Changing a minibinder against a Penicillium transcription factor domain-containing protein

The target is a transcription factor domain-containing protein from Penicillium, and the sequence used may be a single domain of it.

Target sequence: MLLSEFASTDLTKALLDDRPPCFPAEIWTQIEHGTVWWDQETYNGTTLASVFRIMSEMSLYRQQIRGDPETLSMEVVRGFERCLQPSYQILNCDHLENPSTYTVHESTLERRTQADSFTRAFQHSALIYLYRAICGLPPRHSLVQQHVQSCVECIRNISPLSKAHNCIIFPLYIMGAHTFLQDQQVFVLERLDSIYKYLRFNCVLLVRAALEDLWKSPRHDGDWWGMFRSLGEHVLVI

The site combines the target's helical residues Leu2, Leu3, Glu5, Phe6, Thr9, Asp10, Lys13, Ile27 and Leu199 with its loop residues Arg19, Cys22, Phe23, Pro24, Phe201, Glu233, Val235 and Val237.

Starting binder, 78 residues: RKRRDDDIDAEEIIAWFRYLMEGMYRLAKKILPDDKEKLKRVMELFFEYLMSRFFDISDETRRFLKKHFRKFMEARFR

The binder meets this site mainly through its first two helices. All structures here, and all verdicts on whether binding strengthens, weakens or holds, are computed rather than measured. Each variant is made from the baseline, the best design so far, and compared with it.

Phe55Leu changes a binder loop residue that rests against target Phe201. The change appears inconsequential for predicted binding, and the baseline stays. Leucine keeps the Phe201 contact and also reaches target Arg200, so an aromatic ring is probably unnecessary here.

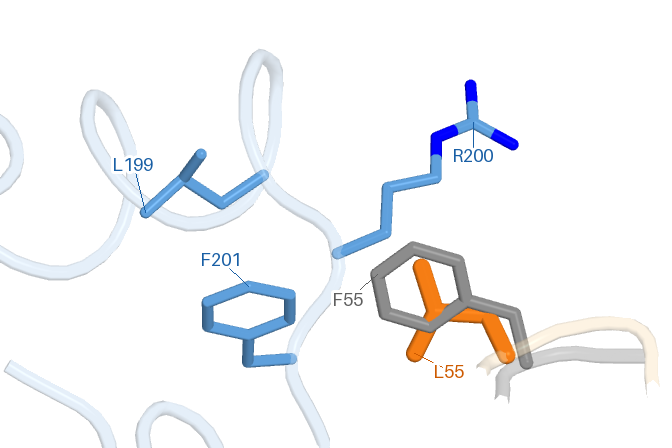
Phe55Leu beside target Leu199, Arg200 and Phe201, with the old side chain gray, the new one orange and target residues blue. Each close-up shows one of several predicted models, with close polar atoms joined by dashes; the discussion ignores those that don't recur across predictions.

The next variant combines Lys2Tyr, at a loop position without steady target contact, and Phe46His, where the binder's second helix lies against target Leu2 and Phe6. Against the target, this is a large predicted regression from the baseline, and it is dropped. Tyr2 finds no steady partner. His46 keeps Phe6 but loses Leu2, as does binder Tyr49, while binder Leu32 and Arg41 pick up target Phe23 and Cys22. A polar ring may suit this hydrophobic patch poorly, though the changes are not tested separately.

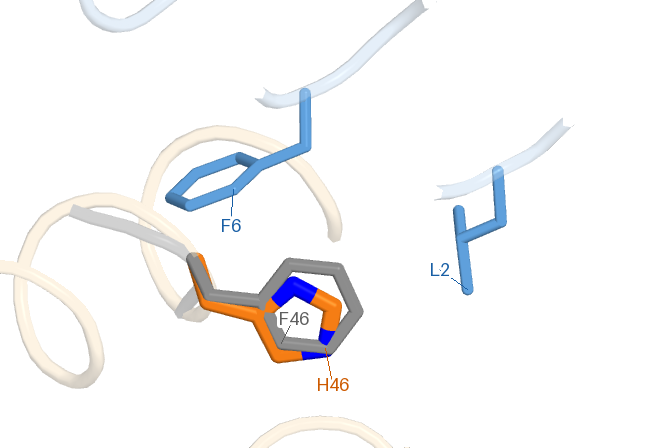
Phe46His with target Leu2 and Phe6.

Val42Ala shortens a second-helix side chain that touches target Phe6, Cys22 and Phe23. It seems to enhance predicted affinity and becomes the baseline. Ala42 touches only Cys22, but binder Ala28 and Leu32 now reach target Phe23, and Tyr49 reaches target Val237. Binder Leu27 loses target Leu3. The smaller side chain plausibly lets the helices settle more closely around Phe23.

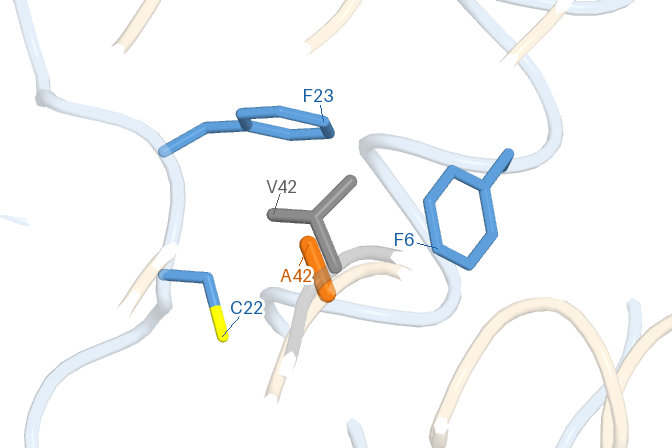
Val42Ala with target Phe6, Cys22 and Phe23.

Ala42Asn replaces that alanine beside target Cys22, together with Ile57Leu in a loop with no steady hold on the target. The model expects binding to fall sharply, so Ala42 and Ile57 stay. The binder can no longer be placed with confidence. A larger, polar amide may fit badly in a tight nonpolar spot, although Ile57Leu could contribute.

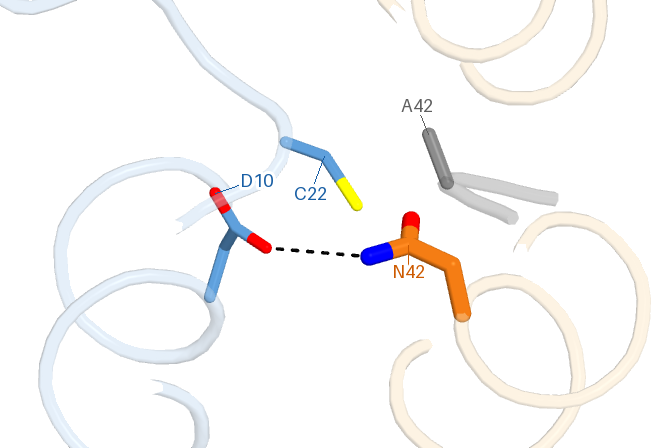
Ala42Asn with target Asp10 and Cys22.

Leu32Lys and Ala42Lys put positive charges where the binder touches target Phe23 and Cys22, respectively. The pair appears strongly detrimental to predicted binding and is discarded. No reliable binding arrangement emerges. Burying either charge could be costly, and crowding at position 42 would fit alanine's advantage over valine.

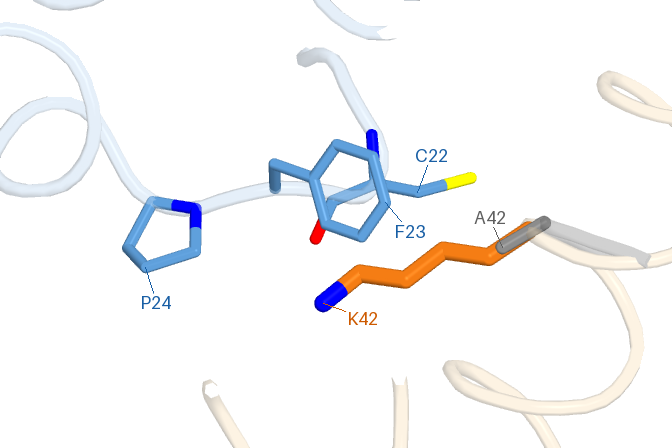
Ala42Lys, overlaid on the baseline pose, with target Cys22, Phe23 and Pro24.

Met24His changes a first-helix residue that now lies across target Leu2, Leu3 and Phe6. With it comes Lys38Glu, at a second-helix position that only grazes target Cys22. The computed result is a severe regression, and the baseline stands. The complex is too uncertain to read contacts from. Histidine may be too polar and rigid to replace methionine, but the charge reversal is not ruled out.

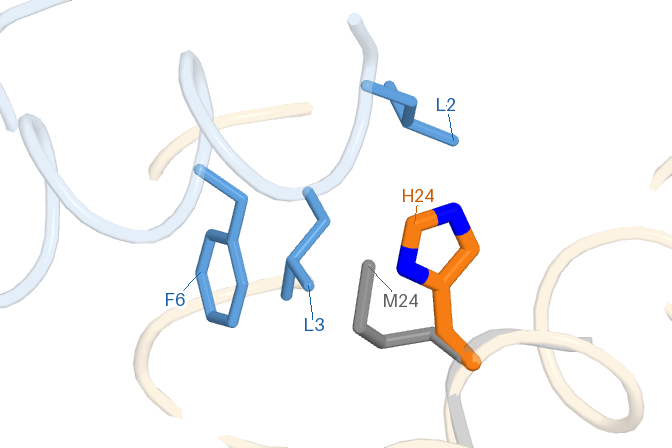
Met24His, overlaid on the baseline pose, with target Leu2, Leu3 and Phe6.

Leu45Phe and Phe46Trp enlarge neighbors on the binder's second helix. Leu45 touches target Phe6, Asp10, Lys13 and Val235, and Phe46 touches Phe6. Together the changes seem to diminish predicted affinity greatly, and neither is kept. The model finds no convincing placement. Both side chains remain hydrophobic, so excess bulk at one or both positions is the likely problem.

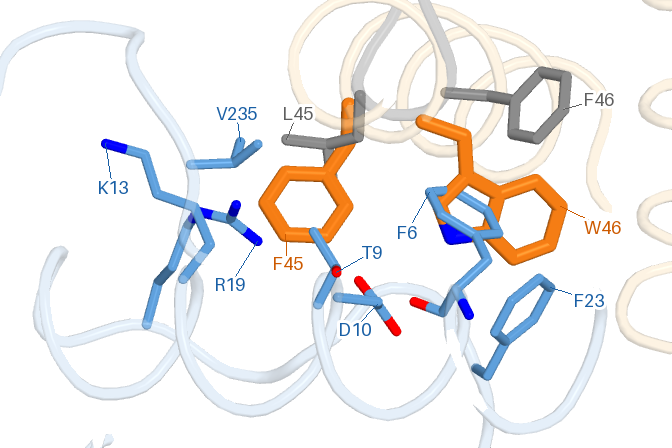
Leu45Phe and Phe46Trp, overlaid on the baseline pose, with target residues including Phe6, Asp10, Lys13 and Val235.

Arg1Ser changes the binder's first residue, which has no steady target contact. The model expects binding to hold, and Arg1 stays. Serine likewise has no steady partner. Binder Leu27 regains target Leu3, without an evident benefit.

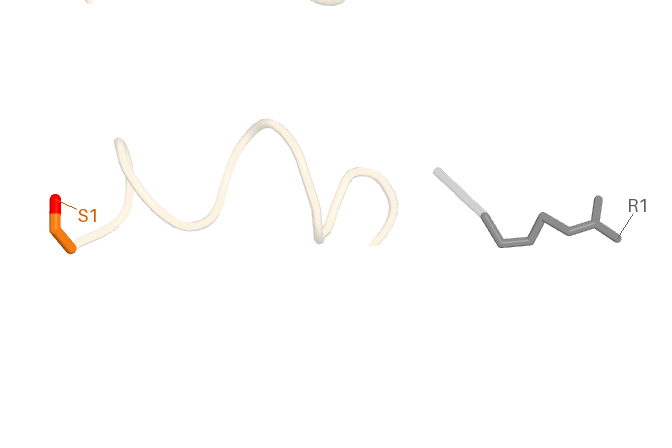
Arg1Ser, with the old binder overlaid on the new pose and no target residue near enough to draw.

Met24Asp, made alone, replaces the methionine against target Leu2, Leu3 and Phe6. It appears highly detrimental to binding in the prediction and is set aside. The binder has no dependable position on the target. Aspartate is short and charged, so it probably both uncovers the hydrophobic patch and resists burial there.

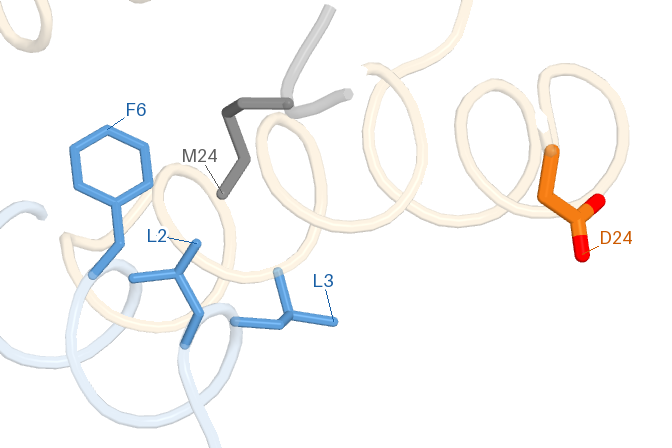
Met24Asp, overlaid on the baseline pose, with target Leu2, Leu3 and Phe6.

Met24Trp puts a large ring at the same patch, alongside Lys38Pro at the glancing contact with target Cys22. This variant is a large predicted step back from the baseline and is not kept. Its docking is uncertain. Tryptophan may be too bulky, and proline, lacking a backbone amide hydrogen, may disturb the second helix. Either could account for the result.

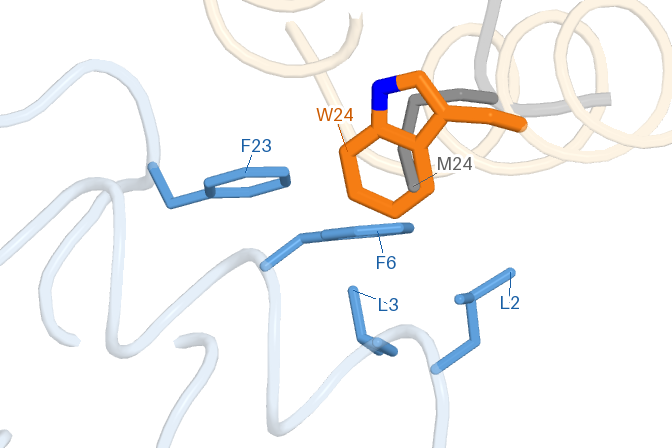
Met24Trp with target Leu2, Leu3, Phe6 and Phe23.

Leu45His changes only the leucine that touches target Phe6, Asp10, Lys13 and Val235. It seems to diminish modelled affinity sharply, so leucine stays. No trustworthy complex is predicted. Despite the charged neighbors, this position probably needs a nonpolar, aliphatic shape, which would also fit the result with phenylalanine.

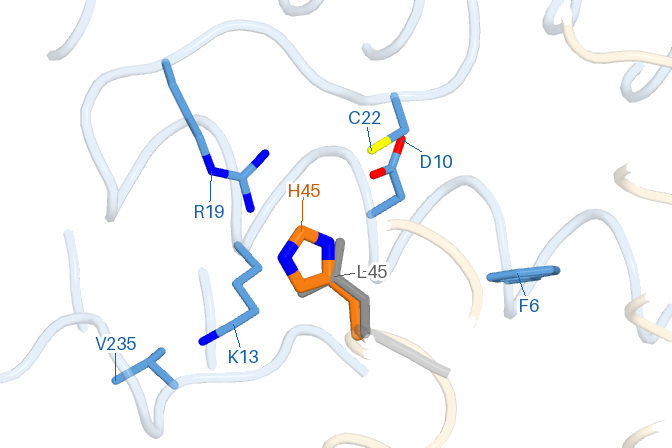
Leu45His with target residues including Phe6, Asp10, Lys13 and Val235.

Met24Asn places a neutral amide where methionine covers target Leu2, Leu3 and Phe6. The model expects binding to fall steeply, and the baseline is retained. Again the binder cannot be positioned reliably. Charge alone therefore seems not to explain the aspartate result, and methionine's long, flexible, nonpolar chain is likely what suits this patch.

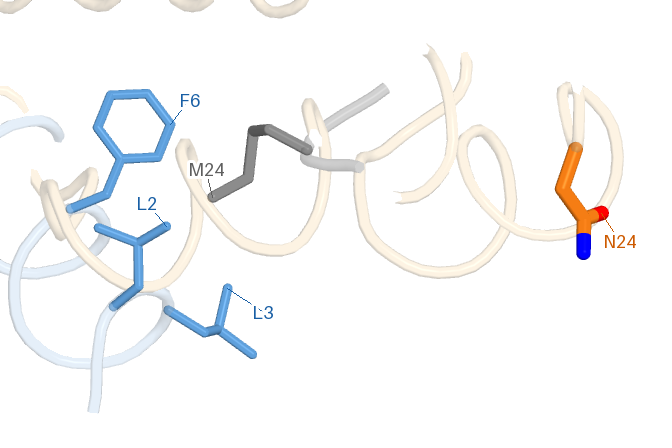
Met24Asn, overlaid on the baseline pose, with target Leu2, Leu3 and Phe6.

Phe47Tyr and Ser52Asp both fall in the second helix. Phe47 has no steady target contact, and Ser52 brushes target Phe201, Asn202, Val235 and Val237. The pair appears inconsequential for computed binding and is not carried forward. Tyr47 stays out of steady contact, while Asp52 touches target Asn202 and Cys203 and hydrogen-bonds to their backbone. Binder Arg53 stops packing against target Glu5 and Val237, which may offset that gain.

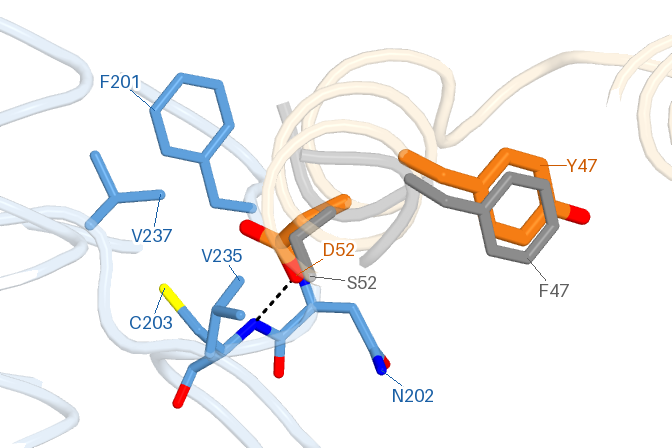
Ser52Asp and Phe47Tyr with target Phe201, Asn202, Cys203, Val235 and Val237.

Lys2Phe, in the binder's opening loop, comes with Leu27Ile in the first helix. Neither old residue contacts the target steadily in the baseline. The variant is a predicted improvement and becomes the new baseline. Ile27 rests on target Leu3, Phe2 has no steady partner, and binder Arg53 loses its packing against target Glu5. Isoleucine's branched shape may fit Leu3 better. However, the changes are not separated, and the Arg1Ser variant restored a Leu3 contact without benefit, so the contacts do not fully explain the gain.

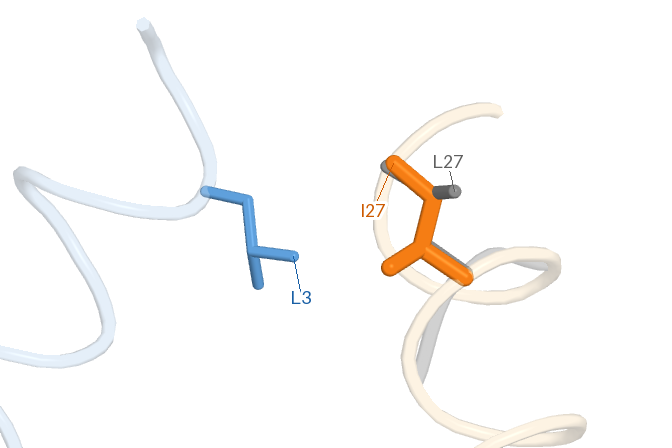
Leu27Ile with target Leu3.

Arg41Lys changes a second-helix residue whose positive charge sits near target Arg19, and Phe54Leu changes one that touches target Leu2. The pair seems to leave predicted affinity intact, and neither change is adopted. Lys41 touches target Cys22 but keeps the like charge near Arg19, while Leu54 has no steady contact. Binder Ile31 gains target Leu3, and Leu45 and Tyr49 lose packing against target Asp10 and Glu5, respectively. These shifts may roughly cancel.

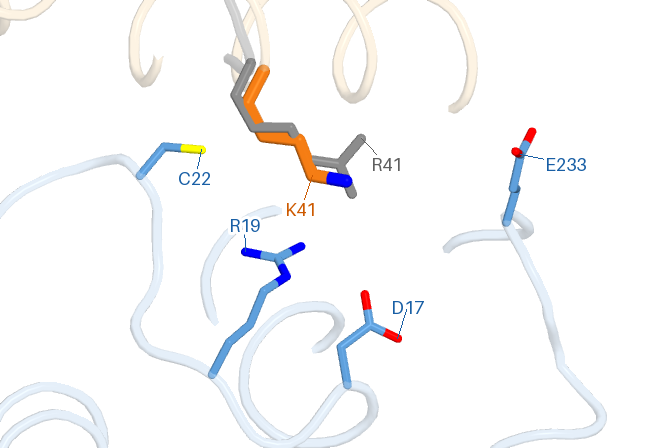
Arg41Lys with target Asp17, Arg19, Cys22 and Glu233.

The best design overall carries Lys2Phe, Leu27Ile and Val42Ala. It is predicted to bind better than the start, and its modelled interface is confident.

Final binder: RFRRDDDIDAEEIIAWFRYLMEGMYRIAKKILPDDKEKLKRAMELFFEYLMSRFFDISDETRRFLKKHFRKFMEARFR

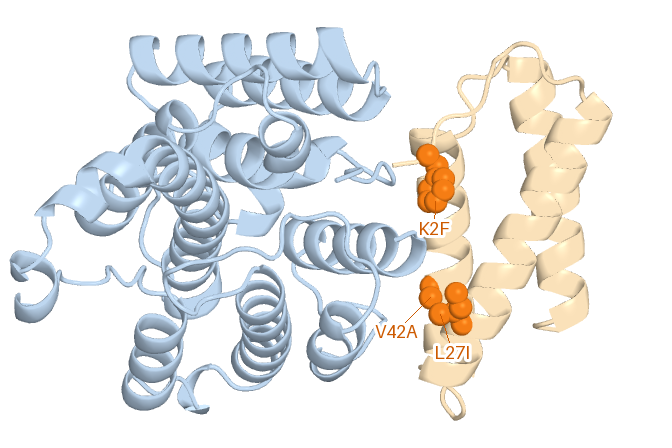
The final complex, with the target pale blue, the binder pale orange and the side chains that differ from the start as orange spheres.

The predictions favor closely fitted nonpolar side chains over the target's Leu2, Leu3 and Phe6, supplied by binder Met24, Ile27, Leu45 and Phe46. They favor a small alanine at binder position 42 beside target Cys22, with binder Ala28, Ile31 and Leu32 gathered around target Phe23. Binder Tyr49 spans target Leu2, Phe6, Thr9 and Val237 and hydrogen-bonds to target Glu5, which also forms a salt bridge with binder Arg53, though neither Tyr49 nor Arg53 is varied here. Binder positions 1, 41, 47, 52, 54 and 55 appear tolerant of the changes tried.

The clearest things to avoid, according to the predictions, are short polar or charged residues at binder position 24 and histidine at 45. Paired changes also suggest avoiding bulky rings at 24, 45 and 46, histidine at 24 or 46, lysine at 32, and larger polar or charged side chains at 42.